A leucine on a helix of the target, a DUF6950 domain-containing protein from Pseudomonadota, offers its nonpolar side chain to an 82-residue helical minibinder. Around it lie a phenylalanine, arginines and a glycine-rich turn, with a region of strands completing the site. All structures and binding changes described here are computed, and none is measured in the lab.

Target sequence: MDDLVSDFIRRTGGDPWRWGQTDCALWPASLVAEITGRDPAAELRGTYDTAFGCRQVLLRAGGLAGLSRRLMAGFRTGETETGVAVARLEGQVLCGVLRRGRLVVKTDGGVRMTRDFTLLTGWGFD

Starting binder sequence: SQIDRMLASWLARVEAGGLTPDELMQILQDLNDLFPGMTKKQKKLAKKIIRMLFKQLKQHPDMNKKDKKLIEEVERNFERKN

A model of the two together, with the target as the first chain:
Amino acid sequence: MDDLVSDFIRRTGGDPWRWGQTDCALWPASLVAEITGRDPAAELRGTYDTAFGCRQVLLRAGGLAGLSRRLMAGFRTGETETGVAVARLEGQVLCGVLRRGRLVVKTDGGVRMTRDFTLLTGWGFD
Amino acid sequence: SQIDRMLASWLARVEAGGLTPDELMQILQDLNDLFPGMTKKQKKLAKKIIRMLFKQLKQHPDMNKKDKKLIEEVERNFERKN
């Protein structure tokens, strides 16, 4: 599992930020799709293309954490050390990839890694 | 606690005024995400801040008609549950 996640980060982490395709939430959802063969965010892709459109989706859903729990509800998961998460980082709530105790967050053209975050909810894959 | 510090900071910023629609909506989104993990006391303060956010967003000079309708929809759902 760790090798698959490292490979995913290496292959896709440099992709440009594109709202509704490769962004904070949809980049970790792409990892889940590679692991399981099923995209938890399939119904969201392409439904927005701006930061504001993303905010509209999240406000209607009642927040990122709640939306993510509903989208992940049909997935078989284990304890989280490697997988995906919704976390709070520097006062922001965001999604990321979990690997070896680090949160990996997508940026424009790259990623950011940190151990200094608060886990709100997570989904582990072994 | 960290949630108490965040709530105090958000309340102070909202009371001071001068926030953009984007800043107000971001605080609202963060409050929504943190709400399930809050204590009863924290939820009471969070609801106060949320209601202040709805008021400021609906009256904000930089809000367009579509965005005001979205905020009214979100507010109706919030009040139904709270």

Each design is made from the running best and compared with it, beginning with the starting binder. Replacements are always in the binder.

What does L28->G do? L28, in the binder's second helix, rests against that leucine, target L59.

Prediction: The design binds far more weakly in the model, which cannot place it reliably on the target. Glycine has no side chain to cover L59 and tends to destabilize helices, and either effect could contribute.

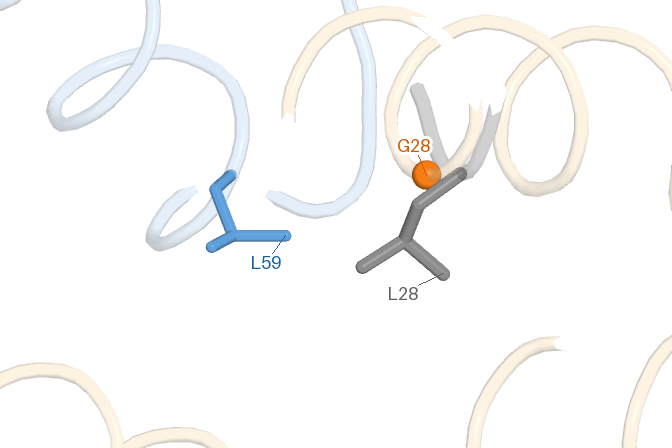
L28->G beside target L59, with the old side chain in gray, the new one in orange and target residues in blue. Dashes in these pictures mark polar contacts in a single prediction; some don't hold up in repeat predictions, and the text doesn't count them.

How does M6->Y fare? M6, in the binder's first helix, lies against the target's strand residue R88.

Prediction: It is a poorer predicted binder, with no dependable bound arrangement. A rigid aromatic ring may fit beside R88 less easily than flexible methionine does.

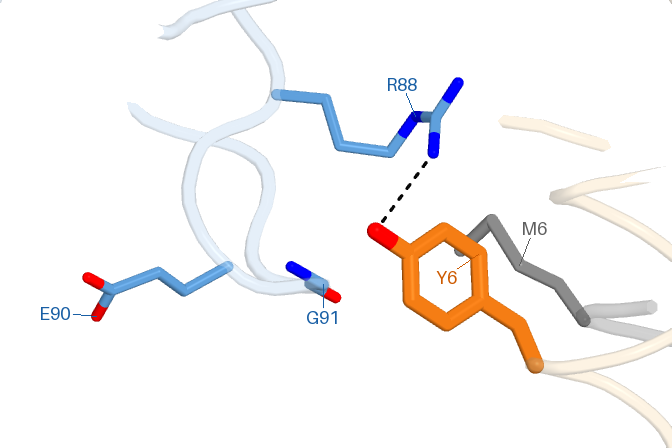
M6->Y with target R88, E90 and G91.

What follows from L34->K? Binder L34, in the second helix, contacts target R88 and L120.

Prediction: Predicted affinity is much lower, and the binder's position becomes uncertain. Lysine would bring a positive charge next to an arginine and a leucine, probably a poor match for both.

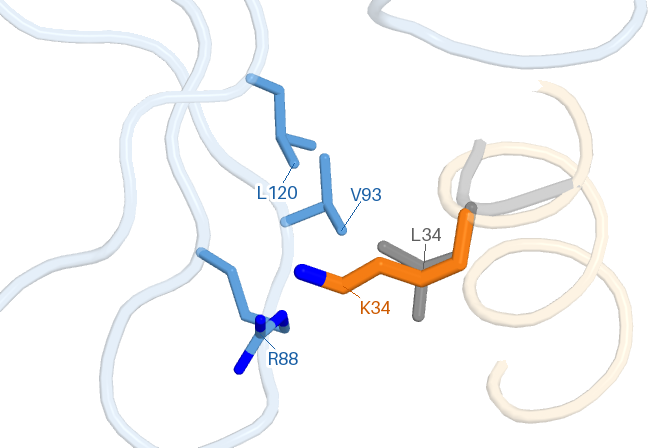
L34->K laid onto the earlier design's pose, with target R88, V93 and L120.

What is the effect of Q26->R/N32->D/E73->A? In the binder's second helix, Q26 grazes target R55 and N32 sits against target G62. E73, in the fourth helix, forms a salt bridge with target R60.

Prediction: The combination is predicted to weaken binding, and its contacts cannot be read with confidence. Repulsion near R55, a carboxylate against the glycine turn and the removal of a salt bridge are all possible causes that this design cannot separate.

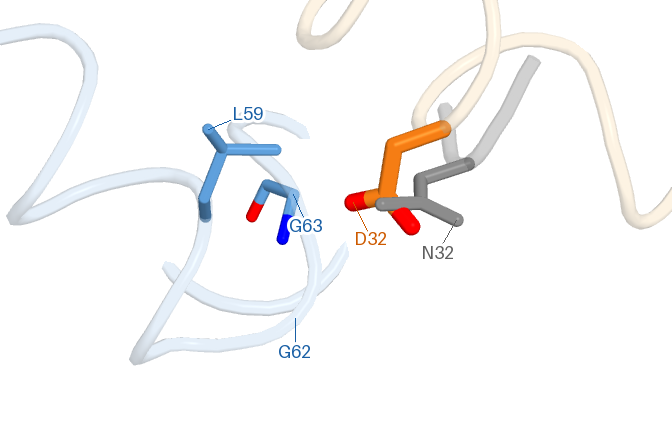
N32->D with target L59, G62 and G63.

What happens with D33->L? D33, in the binder's second helix, nestles against target G63, L64 and V93 and hydrogen-bonds to the backbone of L64 and A65.

Prediction: This design comes out far behind in the prediction, without a reliable pose. Target L64 and A65 begin a helix, where exposed backbone NH groups welcome a negatively charged acceptor. Leucine is close to aspartate in size but cannot accept those bonds, which likely explains the loss.

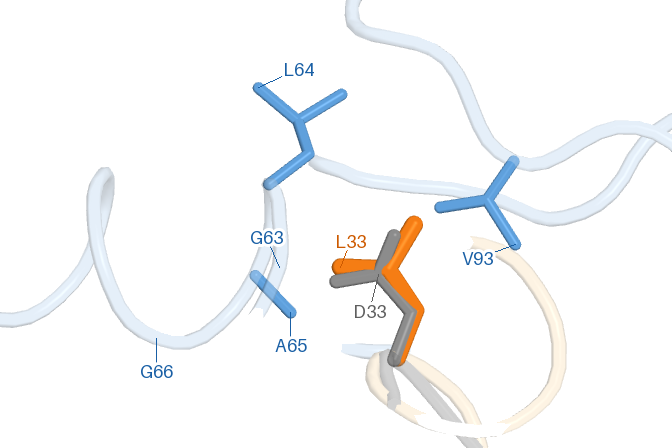
D33->L laid onto the earlier design's pose, with target G63, L64, A65, G66 and V93.

Does D22->Q change anything? D22, early in the binder's second helix, makes a salt bridge with target R55.

Prediction: Predicted affinity is about the same, so the replacement is not kept. Q22 only brushes R55. The salt bridge apparently adds little, as is common when water competes for charged groups.

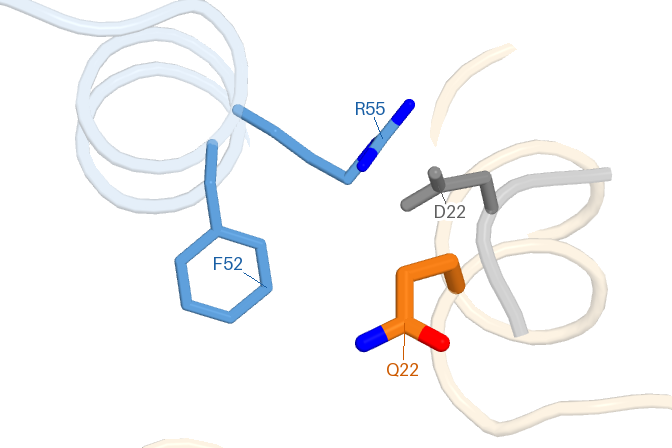
D22->Q with target F52 and R55.

How does D33->V compare? It puts a small, branched side chain in place of the aspartate bonded to the backbone of target L64 and A65.

Prediction: Binding is predicted to be much weaker, and no clear pose emerges. Like leucine, valine offers the backbone no acceptor, so the same explanation plausibly applies.

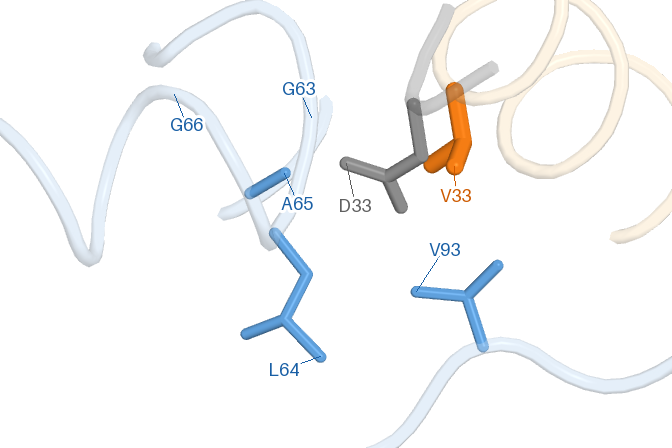
D33->V with target G63, L64, A65, G66 and V93.

What comes of L28->M/D30->E? Binder L28 contacts target L59, while D30, on the same binder helix, only skims target G91 and V93.

Prediction: The pair comes out about level in the prediction, and the starting binder remains the running best. M28 still covers L59, E30 lightly touches target R88 and G91, and binder Q2 loses a hydrogen bond to R88. Set beside the glycine result, this suggests that position 28 needs a substantial nonpolar side chain, though not necessarily leucine.

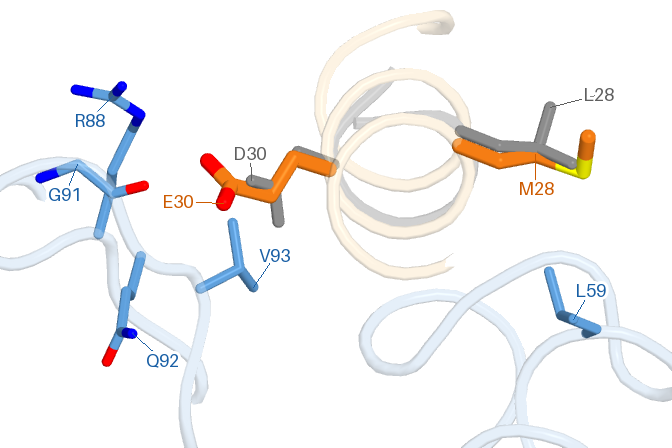
L28->M/D30->E with target L59, R88, G91, Q92 and V93.

What about D33->T? A hydroxyl group now takes over from the carboxylate that bonds to the start of the target helix at L64 and A65.

Prediction: This is a far poorer predicted binder, and its placement is unreliable. Polarity alone seems insufficient, perhaps because threonine lacks both the charge and the reach of aspartate.

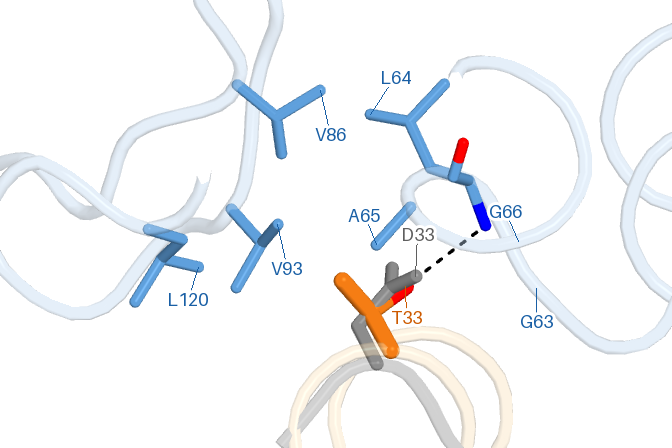
D33->T with target G63, L64, A65, G66, V86, V93 and L120.

Where does D33->W/L34->Q land? Binder D33 holds the target backbone at L64 and A65, and its neighbor L34 leans on target R88 and L120.

Prediction: It lands far behind in the prediction, with no trustworthy pose. Tryptophan removes the carboxylate and adds bulk, while glutamine makes a nonpolar contact polar. Either or both could be responsible.

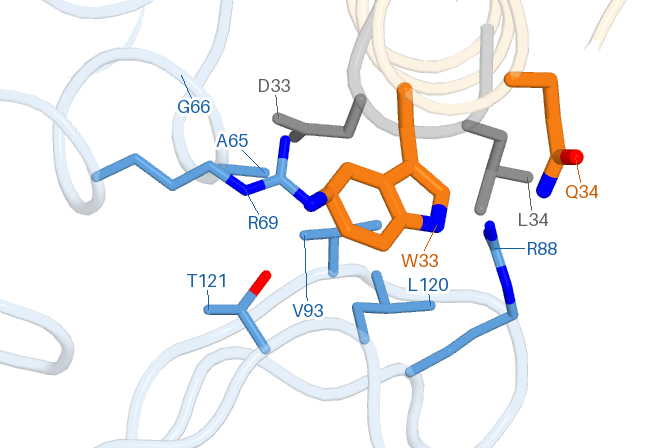
D33->W/L34->Q with target A65, G66, R69, R88, V93, L120 and T121.

What does D33->F do on its own? An aromatic ring replaces the aspartate lying against target G63, L64 and V93.

Prediction: The replacement is predicted to weaken binding greatly, and the binder again has no settled position. Replacements of very different sizes fare alike here, pointing to the missing carboxylate as the likely common cause.

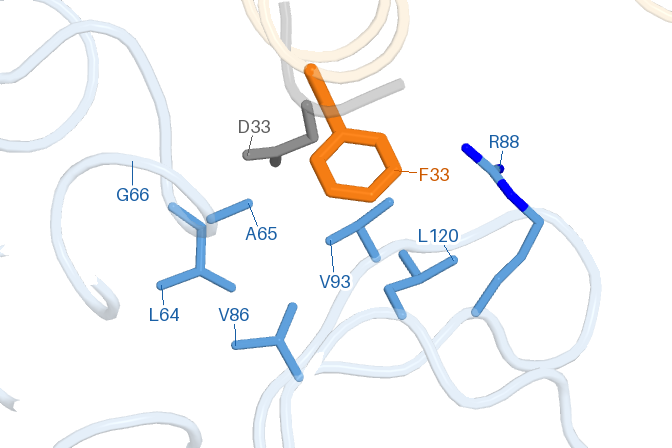
D33->F with target L64, A65, G66, V86, R88, V93 and L120.

How does Q2->E/D30->Q fare? Q2, in the binder's first helix, touches and hydrogen-bonds to target R88. Binder D30 makes only glancing contact with target G91 and V93.

Prediction: The design is predicted to bind more tightly and becomes the running best. E2 forms a salt bridge with R88, while Q30 lies against target Q92 and hydrogen-bonds to the backbone of V93. Binder M25 also gains contact with target Q56. Both the charge pairing and the longer amide's reach to the strand could help, but their shares are unknown.

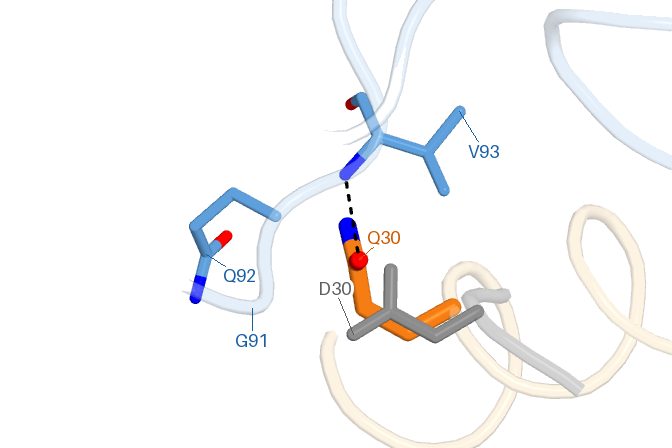
D30->Q with target G91, Q92 and V93.

What is the effect of M25->E? M25, in the binder's second helix, sits among target F52, R55, Q56 and L59.

Prediction: Predicted affinity is lower, and the pose is in doubt. Although R55 offers an opposite charge, F52 and L59 probably favor a nonpolar neighbor.

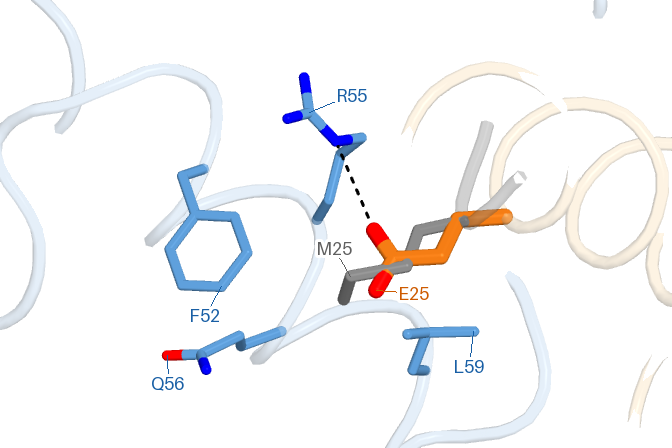
M25->E with target F52, R55, Q56 and L59.

And M25->A? This trims the same methionine, which spans target F52, R55, Q56 and L59, to a methyl group.

Prediction: Alanine also comes out behind in the prediction. A25 still meets F52 and R55 but no longer reaches Q56 or L59. Binder P21 gains contact with F52 and binder Q29 a hydrogen bond to R55, evidently without compensating. Position 25 seems to need both length and nonpolar character.

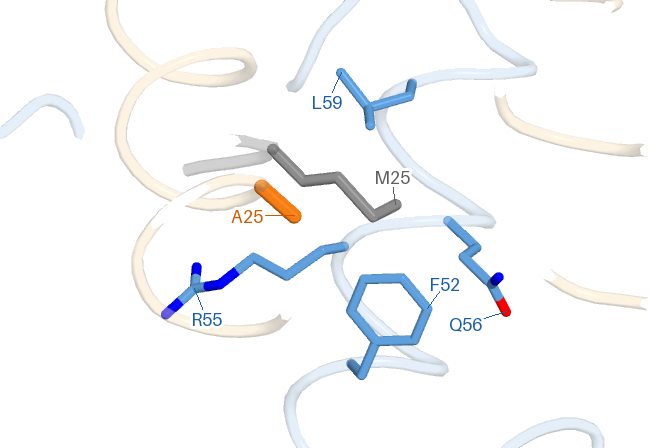
M25->A with target F52, R55, Q56 and L59.

What happens with L70->F? L70, in the binder's fourth helix, rests on target Q56 and R60.

Prediction: The replacement is predicted to strengthen binding and is carried forward. F70 keeps both contacts and also reaches target L59, which binder V74 ceases to touch. Elsewhere, binder Q29 hydrogen-bonds to target R55, binder N32 bonds to the backbone of target G62, and binder M63 meets target F52. The broader ring probably covers this face of the target helix more fully.

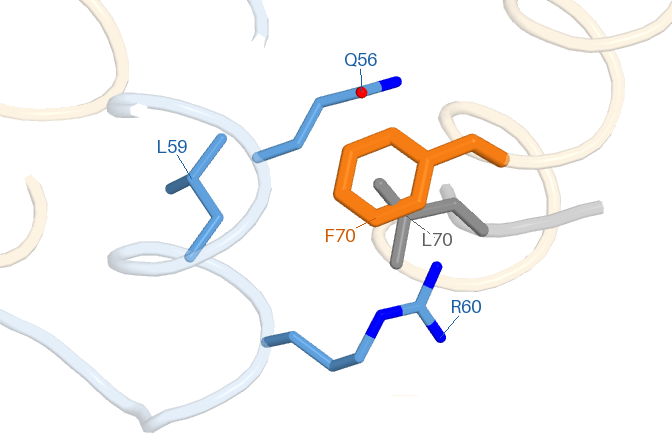
L70->F with target Q56, L59 and R60.

How does Q29->V compare? Q29, in the binder's second helix, now hydrogen-bonds to target R55 and contacts target L58.

Prediction: Predicted affinity is higher, making this the running best. V29 fits against target R55, L58 and L59, and binder D22 gains packing against R55. The glutamine's hydrogen bond is gone, as is the one from binder N32 to target G62. Nonpolar contact with the leucines appears to be worth more here than those bonds.

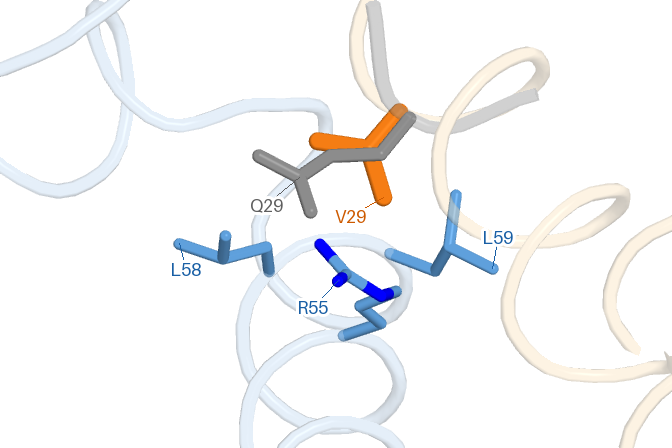
Q29->V with target R55, L58 and L59.

What comes of D22->L/N32->F/T39->S? Binder D22 lies against target R55, with a salt bridge and a backbone hydrogen bond. Binder N32 now only grazes target L59 and G62, and T39, in a binder loop, has no consistent target contact.

Prediction: The design comes out ahead in the prediction, and all three replacements are kept. L22 contacts target A51 and R55, F32 covers L59 and G62, and S39 still has no steady partner. Binder V74 regains L59, while some packing is lost: binder E2 on target R88, P21 on target F52 and V29 on R55. Added nonpolar coverage at 22 and 32 is a plausible reason for the gain, though no replacement is tested alone.

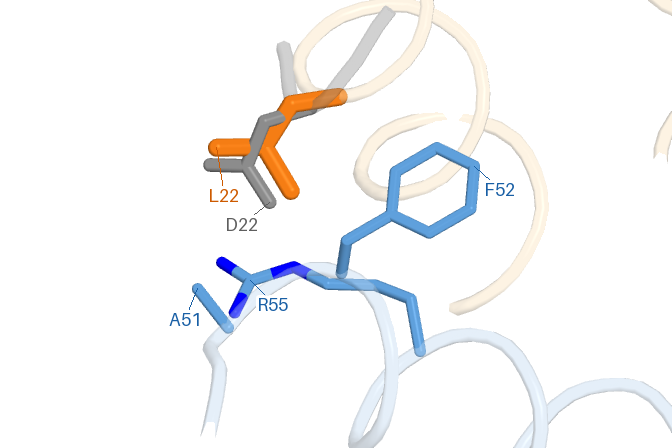
D22->L with target A51, F52 and R55.

What does V29->A/F70->W do? Binder V29 touches target L58 and L59, and binder F70 lies across target Q56, L59 and R60.

Prediction: The pair is predicted to bind far more weakly and is not kept. A29 retains L59 but loses L58, while W70 touches the same residues as F70. Alanine may leave a gap, or tryptophan may fit awkwardly, but the contacts alone do not explain so large a drop.

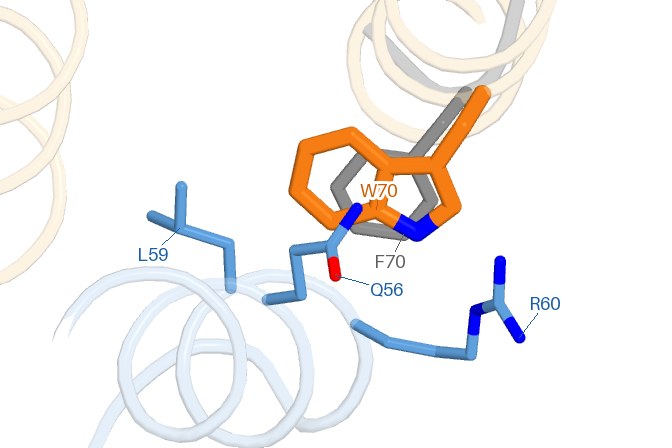
F70->W with target Q56, L59 and R60.

The best design overall carries Q2->E/D22->L/Q29->V/D30->Q/N32->F/T39->S/L70->F. It is predicted to bind far more tightly than the starting binder, and its interface is modelled with confidence.

Final binder sequence: SEIDRMLASWLARVEAGGLTPLELMQILVQLFDLFPGMSKKQKKLAKKIIRMLFKQLKQHPDMNKKDKKFIEEVERNFERKN

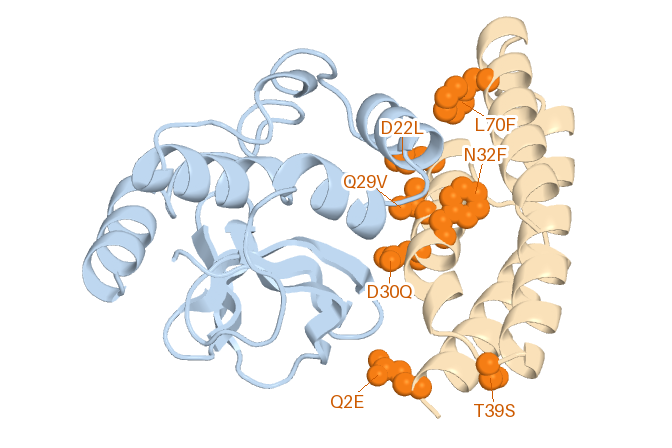
The whole final complex, with the target in pale blue, the binder in pale orange and the side chains that differ from the start as orange spheres.

The predictions favor a binder that surrounds target L59 and its helical neighbors with nonpolar side chains. That means methionine at binder position 25, leucine or possibly methionine at 28, valine at 29 and phenylalanine at 70. Leucine at 22 and phenylalanine at 32 fit this pattern, although their support comes from a combined design.

They also favor polar groups in specific places. The clearest is aspartate at binder position 33, which bonds to the backbone of target L64 and A65. Toward the target's strands, binder E2 pairs with R88 and binder Q30 bonds to the V93 backbone, and these two are favored together. Nearby, the predictions support keeping binder M6 and L34.

The changes to avoid, on these predictions, are giving up the aspartate at 33, glycine at 28, glutamate or alanine at 25, lysine at 34, tyrosine at 6, and the combinations V29->A/F70->W and Q26->R/N32->D/E73->A. Polar bonds from binder positions 22 and 29 to target R55 appear dispensable, whereas the bonds at the start of the target's L64 helix and close nonpolar cover around L59 appear central.